# Reading a nanobody interface with the toxin CcdB

The starting design was a 123-residue nanobody (VHH) that could not be placed reliably on its target, the toxin CcdB from Sphingomonadaceae. All structures and binding effects described here were predicted, and none was measured.

Target sequence: MARFDVYRLSDGALALDCQADFLDEISTRFIAPLLPPGDAPPANGHLNPIFEVDGERLVMVTQFATAVRAAELKRRIISLDYEHLRIIRAIDVLTGSG

Starting nanobody: QVQLQESGGGLVQPGGSLRLSCAASGFTVSDYRMSWVRQAPGEGREWVSDITASDGSTFYADSVKGRFTIARDNVKNTLYLLMDSLKSDDTAVYYCARYVVSSRFGPGSNSHWGQGTQVTVSS

Predicted starting complex, target first:
Amino acid sequence: MARFDVYRLSDGALALDCQADFLDEISTRFIAPLLPPGDAPPANGHLNPIFEVDGERLVMVTQFATAVRAAELKRRIISLDYEHLRIIRAIDVLTGSG
Amino acid sequence: QVQLQESGGGLVQPGGSLRLSCAASGFTVSDYRMSWVRQAPGEGREWVSDITASDGSTFYADSVKGRFTIARDNVKNTLYLLMDSLKSDDTAVYYCARYVVSSRFGPGSNSHWGQGTQVTVSS
Repeated sequence: MARFDVYRLSDGALALDCQADFLDEISTRFIAPLLPPGDAPPANGHLNPIFEVDGERLVMVTQFATAVRAAELKRRIISLDYEHLRIIRAIDVLTGSG
Repeated sequence: QVQLQESGGGLVQPGGSLRLSCAASGFTVSDYRMSWVRQAPGEGREWVSDITASDGSTFYADSVKGRFTIARDNVKNTLYLLMDSLKSDDTAVYYCARYVVSSRFGPGSNSHWGQGTQVTVSS
């Protein structure tokens, strides 16, 4: 499992893994959910970037970020590592650095 | 208005087969990632299968891979789950969903679920 991989969780939700790779020994992962635009809160600029996942446009809902147990990350879908600058910016906006 | 209606559940013996249907209205099933999830008594929801909006690629939980098949009929706007070689562990209420949202993400997130259809695998 690697930072900025998209996972399907055990309950079926899609999540973006935002945790640094050197912290893989911790039993939890810091994730942000990915939701279709019609099911997400109104997007807020750089806080809520939109990515394509298997041909579907999904919003990173950064303000809903949470920790889940690593065992909940059941199936890797794709990597969004190539979008790392937009993901990092969204997290920085949430935390007041961006 | 988005609506989903599951049907086709029932009582079957181990090794049996069922076909679940999910009739959709208010949206086109091929425009969205569609899922089957299930919930056994006293347990949380378990993801079963996806079919993607784009090319219709399919994905399965390890517990059902090789036994279950997700399919859609775009003419009837209907999602299917074909279940073979059923086991007692498959006993659950089965739901179809347009994009599954976890309750752990709090109140601003939504899923569109049907009412569910009961599958019981018992001798």

Each candidate was built on, and compared with, the best design so far, called the template. Substitutions always refer to the binder, and numbering runs sequentially along each chain rather than by an antibody scheme.

## The binder's three CDR loops

The first candidate, p.Tyr32Arg + p.Val100Trp + p.Phe105Asp + p.Asn110Gln, had lower predicted affinity. It altered CDR1 and CDR3 together, and neither it nor the template had a dependable pose from which to read a cause.

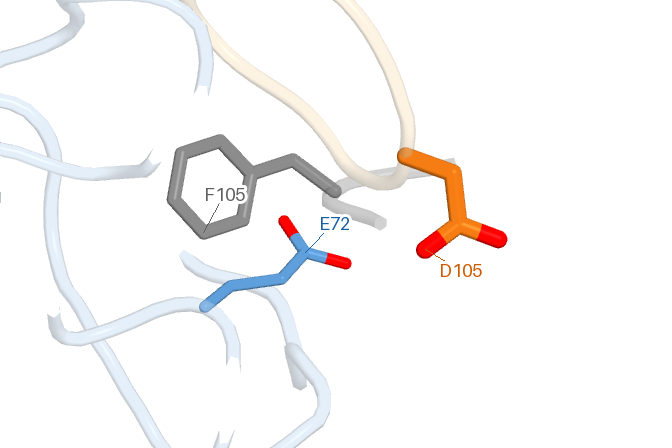
The p.Phe105Asp site with the old binder laid onto the new pose, showing the old side chain in gray, the new one in orange and target Glu72 in blue. Throughout, dashed lines are the polar contacts of just the one model drawn; the description keeps to bonds found in a majority of the models.

In CDR2, p.Asp50Gln was inferior by the score. A negative charge gave way to a longer, neutral amide, but the binder's placement stayed uncertain.

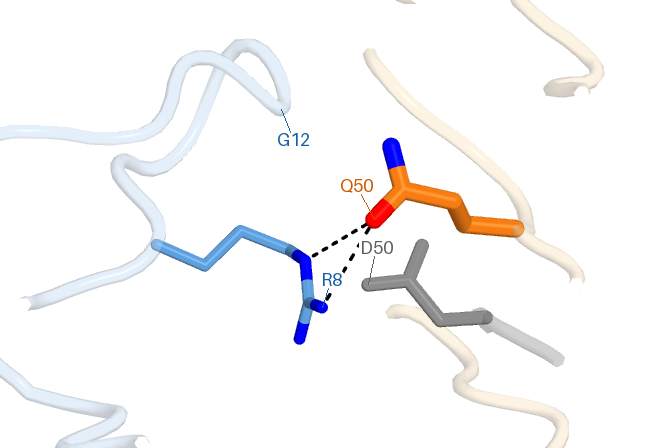
The p.Asp50Gln site with target Arg8 and Gly12.

The CDR3 substitution p.Val100His was predicted to destabilize the complex. It replaced a small hydrophobic side chain with a polar ring, and there were no trustworthy contacts to explain the loss.

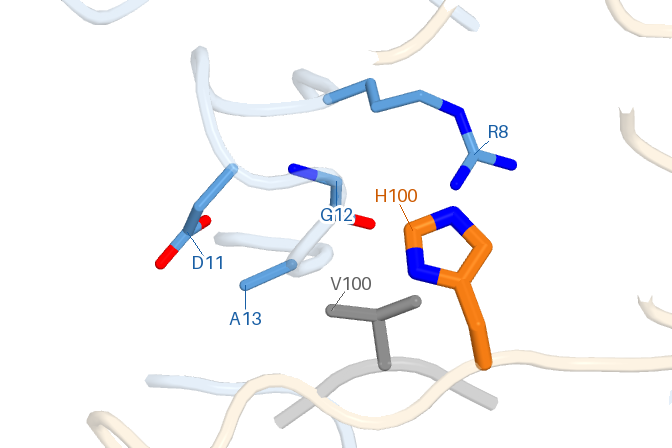
The p.Val100His site with target Arg8, Asp11, Gly12 and Ala13.

With p.Arg98Ser, predicted affinity was lower. Removing this long, positive side chain from the base of CDR3 left the docking unresolved.

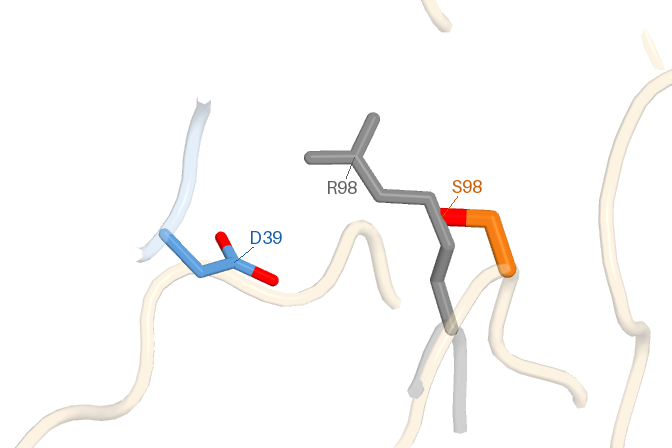
The p.Arg98Ser site with target Asp39.

At the other end of CDR3, p.His112Pro was inferior by the score. Proline restricts the backbone, although without a reliable pose its role here remained a guess.

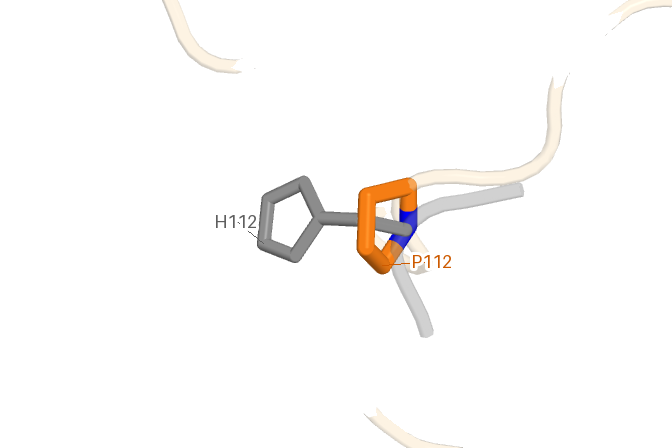
The p.His112Pro site, with the old binder laid onto the new pose and no target residue near enough to draw.

The combination p.Arg33Val + p.Arg104Asn + p.Gly108Val + p.Asn110His lowered predicted affinity. It removed two positive charges and a flexible glycine without settling the binder, and no single substitution could be blamed.

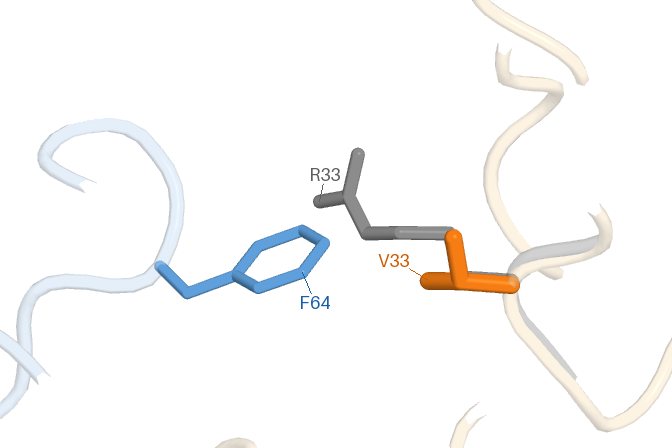
The p.Arg33Val site with target Phe64, the old binder laid onto the new pose.

Back in CDR2, p.Asp50Trp was predicted to destabilize the complex. Both an amide and a bulky aromatic ring had now fared worse than aspartate. This suggested that the charge mattered, though the pose was still too uncertain to show why.

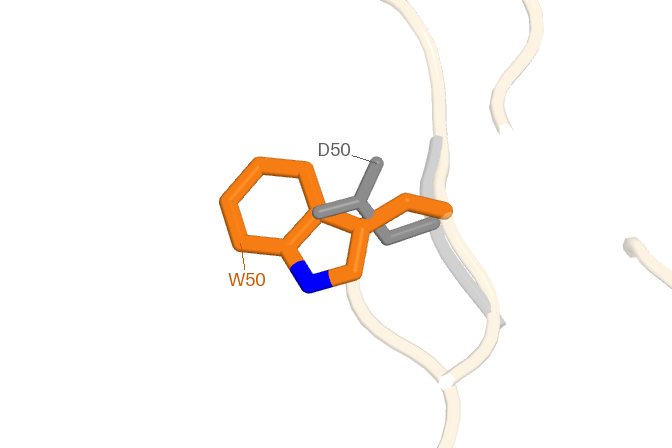
The p.Asp50Trp site, with the old binder laid onto the new pose and no target residue within drawing range.

## CDR1 and its neighbours

The substitution p.Arg33Asp gave far higher predicted affinity and became the template. The binder now adopted a credible pose, with its Asp33 against target Asp54. Two nearby negative charges should repel, so this contact did not explain the gain, which may have reflected how the binder settled as a whole.

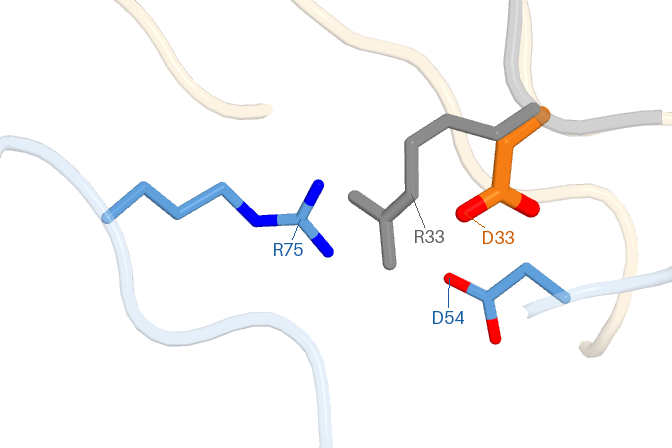
The p.Arg33Asp site with target Asp54 and Arg75, the old binder laid onto the new pose.

Next, p.Asp31Asn + p.Tyr32Lys + p.Asp33Arg + p.Gly106Ser was inferior by the score. Binder Lys32 added a salt bridge to target Glu56, which tyrosine had only rested against. Binder Arg33 paired with target Asp54 and touched Ile77, binder Ser106 gained a hydrogen bond to the backbone of target Asp39, and binder position 31 still had no steady partner. However, binder Arg33 lay near the positive target Arg8, and binder Asp50 lost its salt bridge to target Arg75. Those costs may have outweighed the new contacts, but the substitutions could not be separated.

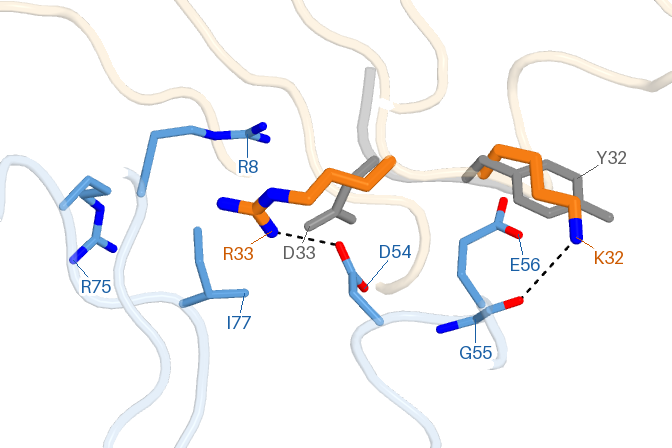
The p.Asp33Arg and p.Tyr32Lys sites with target Arg8, Asp54, Gly55, Glu56, Arg75 and Ile77.

Predicted affinity was far lower for p.Asp33Asn + p.Ser35Lys + p.Tyr99Arg + p.Ser102Thr. In the template, binder Asp33 had met target Asp54, and binder Tyr99 had lain against target Pro36 and Leu58. Binder Ser35 and Ser102 had formed hydrogen bonds to target Arg8 and Asp11, respectively. With all four changed, the defined pose vanished. A lysine beside target Arg8 was one plausible, unproven cause.

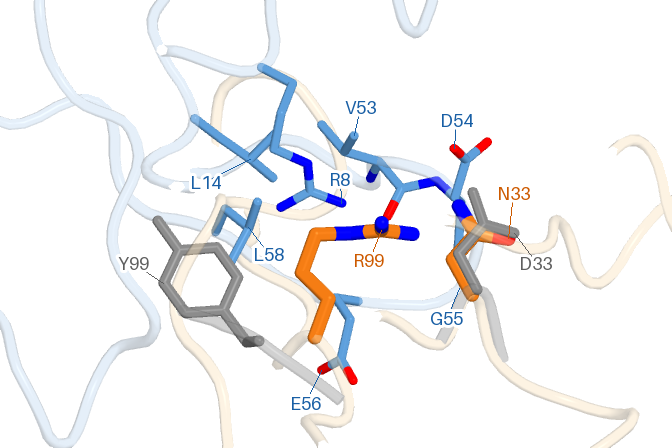
The p.Tyr99Arg and p.Asp33Asn sites, laid onto the template's pose, with target Arg8, Leu14, Val53, Asp54, Gly55, Glu56 and Leu58.

## CDR3 and the surrounding contacts

Alone, p.Tyr99Val was predicted to destabilize the complex. Valine kept the contact with target Pro36 but touched target Glu56 in place of Leu58. The shorter side chain probably covered less hydrophobic surface in this template.

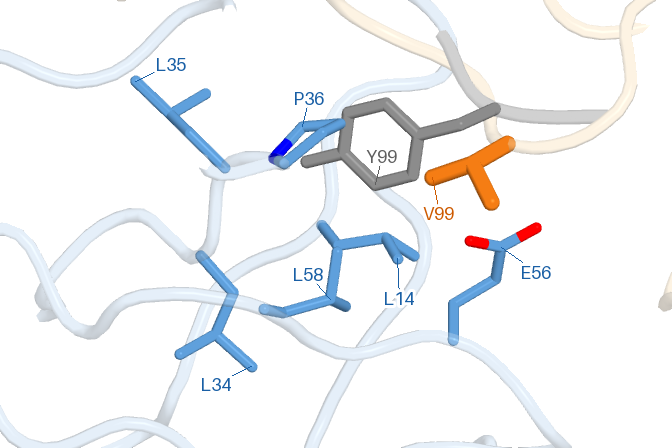
The p.Tyr99Val site with target Leu14, Leu34, Leu35, Pro36, Glu56 and Leu58.

The candidate p.Ser102Arg was far inferior by the score. Serine had made a hydrogen bond to target Asp11, whereas with arginine the binder could no longer be placed reliably. Although its charge complemented aspartate, arginine may have been too large for the site.

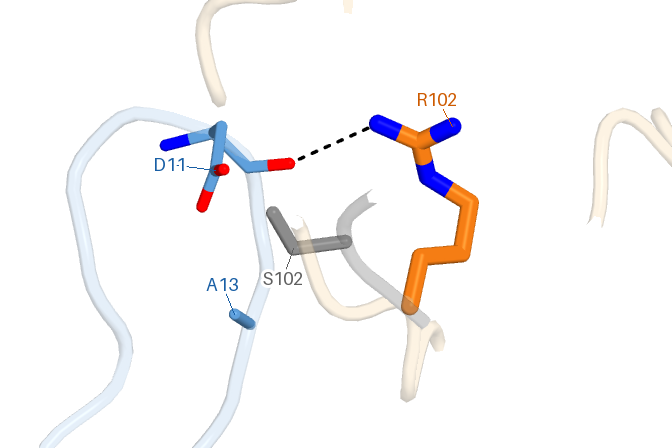
The p.Ser102Arg site with target Asp11 and Ala13.

Together, p.Tyr32Arg + p.Thr52Glu + p.Tyr99Val + p.Ser109Glu were predicted to stabilize the complex, and all four entered the template. Binder Arg32 added a salt bridge to target Glu56. Where threonine had only grazed target Arg75, binder Glu52 packed against it and formed a salt bridge, despite lying near target Asp54. Binder Glu109, like the serine before it, merely brushed target Asp39.

Binder Val99 again traded target Leu58 for Glu56, while binder Val101 gained contact with target Pro36. Since p.Tyr99Val alone had been unfavourable, the new salt bridges were a likelier source of the gain, though this candidate isolated neither.

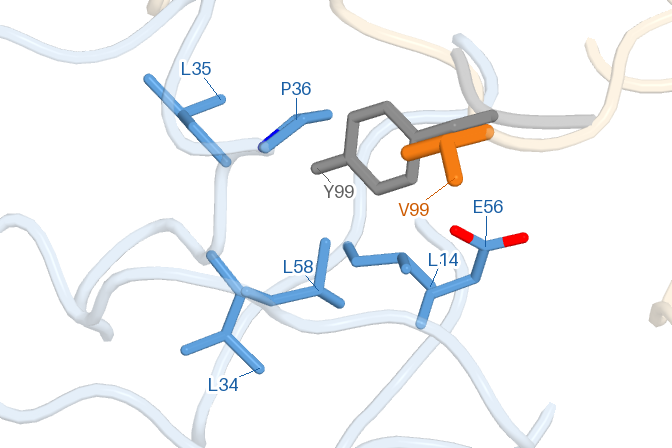
The p.Tyr99Val site in this combination, with target Leu14, Leu34, Leu35, Pro36, Glu56 and Leu58.

On this template, p.Val100Asn gave lower predicted affinity. Valine had sat against target Gly12, but asparagine lay among target Leu14, Pro36 and Leu58, and binder Val101 lost its hold on target Leu35 and Pro36. A polar amide probably suited that hydrophobic patch poorly, in keeping with the earlier result for histidine.

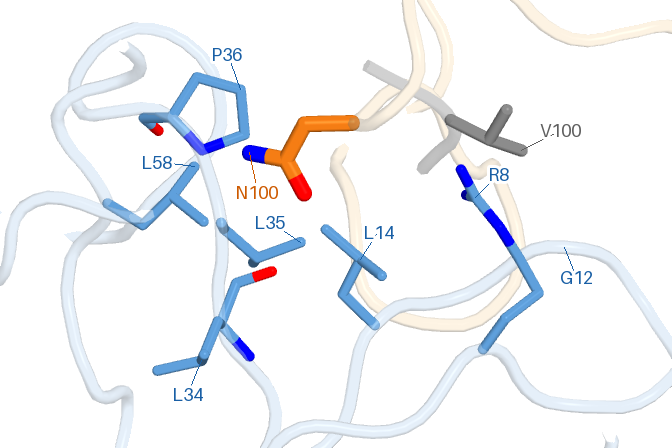
The p.Val100Asn site with target Arg8, Gly12, Leu14, Leu34, Leu35, Pro36 and Leu58.

## CDR1 opposite target Asp54 and Glu56

The reversion p.Asp33Arg was superior by the score and was carried forward. Arginine replaced the like-charge contact with target Asp54 by a salt bridge and reached target Ile77, though it sat near target Arg8 and Arg75. Binder Val99 gained contact with target Leu58, as did binder Phe105 with target Phe64. Binder Asp50 and Glu52 stopped packing against target Arg75 but retained their salt bridges to it.

The preference at this position had thus reversed since the starting design. One possible reason was that binder Glu52 now helped offset the local positive charge.

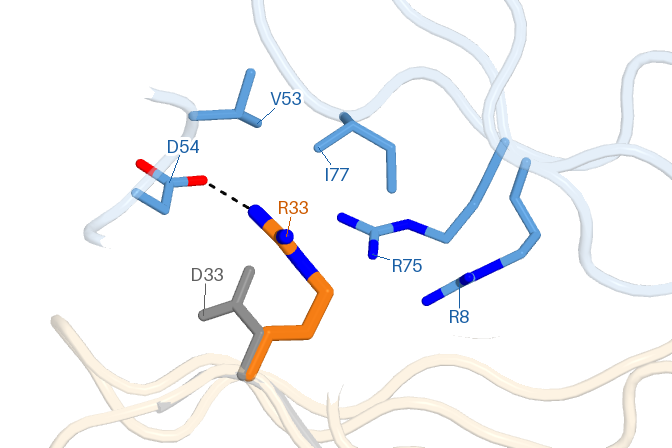
The p.Asp33Arg site with target Arg8, Val53, Asp54, Arg75 and Ile77.

The reversion p.Arg32Tyr lowered predicted affinity. Tyrosine still lay against target Glu56 but could not form the salt bridge. This single change supported the inference that binder Arg32 contributed through its charge.

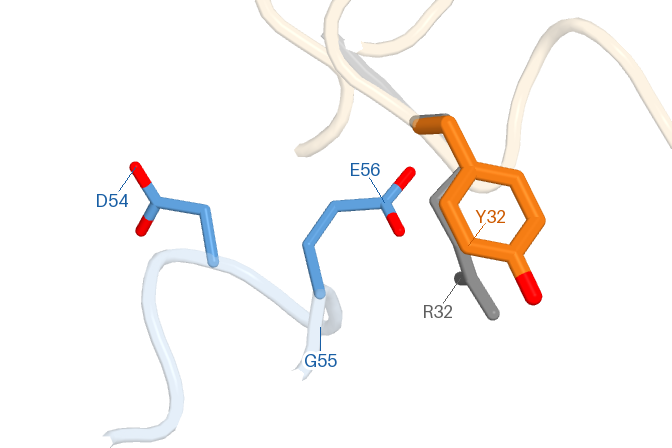
The p.Arg32Tyr site with target Asp54, Gly55 and Glu56.

## The whole interface

The best design differed from the start by p.Tyr32Arg + p.Thr52Glu + p.Tyr99Val + p.Ser109Glu. It had a confidently modelled interface and far higher predicted affinity than the starting nanobody.

Final sequence: QVQLQESGGGLVQPGGSLRLSCAASGFTVSDRRMSWVRQAPGEGREWVSDIEASDGSTFYADSVKGRFTIARDNVKNTLYLLMDSLKSDDTAVYYCARVVVSSRFGPGENSHWGQGTQVTVSS

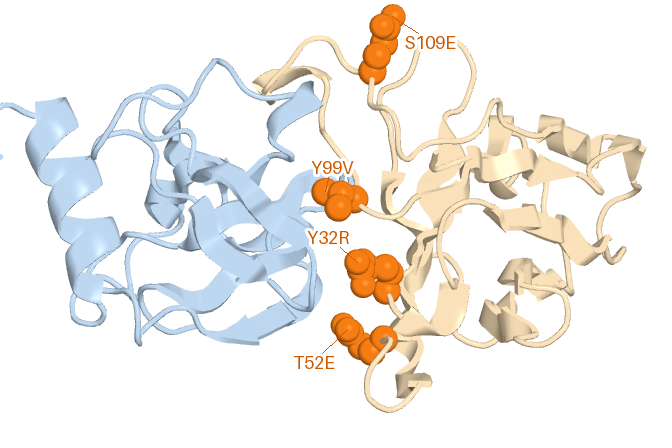
The whole final complex, with the target in pale blue, the binder in pale orange and side chains that differ from the start as orange spheres.

The predictions favoured a binder that matched the target's mixed charges site by site. Binder Arg32 and Arg98 paired with target Glu56, binder Arg33 with target Asp54, and binder Arg104 with target Asp11 and Glu72. Acidic residues faced the basic patch, with binder Asp50 bridging target Arg8 and Arg75, and binder Glu52 also engaging that Arg75. Arginine at binder position 33 was preferred only once the other substitutions were present.

Hydrophobic side chains supplied much of the packing. Binder Val99, Val100 and Val101 covered target Gly12, Leu35, Pro36 and Leu58, while binder Phe105 lay against target Ala13, Pro33, Phe64 and Thr66. The binder's framework Trp47 rested on target Arg8, Gly12, Lys74 and Arg75 and made a backbone hydrogen bond to target Ser10. The small, polar binder Ser35 and Ser102 bonded to target Arg8 and Asp11, respectively. Several of these roles rested on modelled contacts and were never tested singly.

In the binder, the predictions argued most strongly against a bulky arginine at 102. They also disfavoured polar replacements for Val100, the loss of charge at 32, 50 or 98, and shortening Tyr99 to valine without the accompanying changes.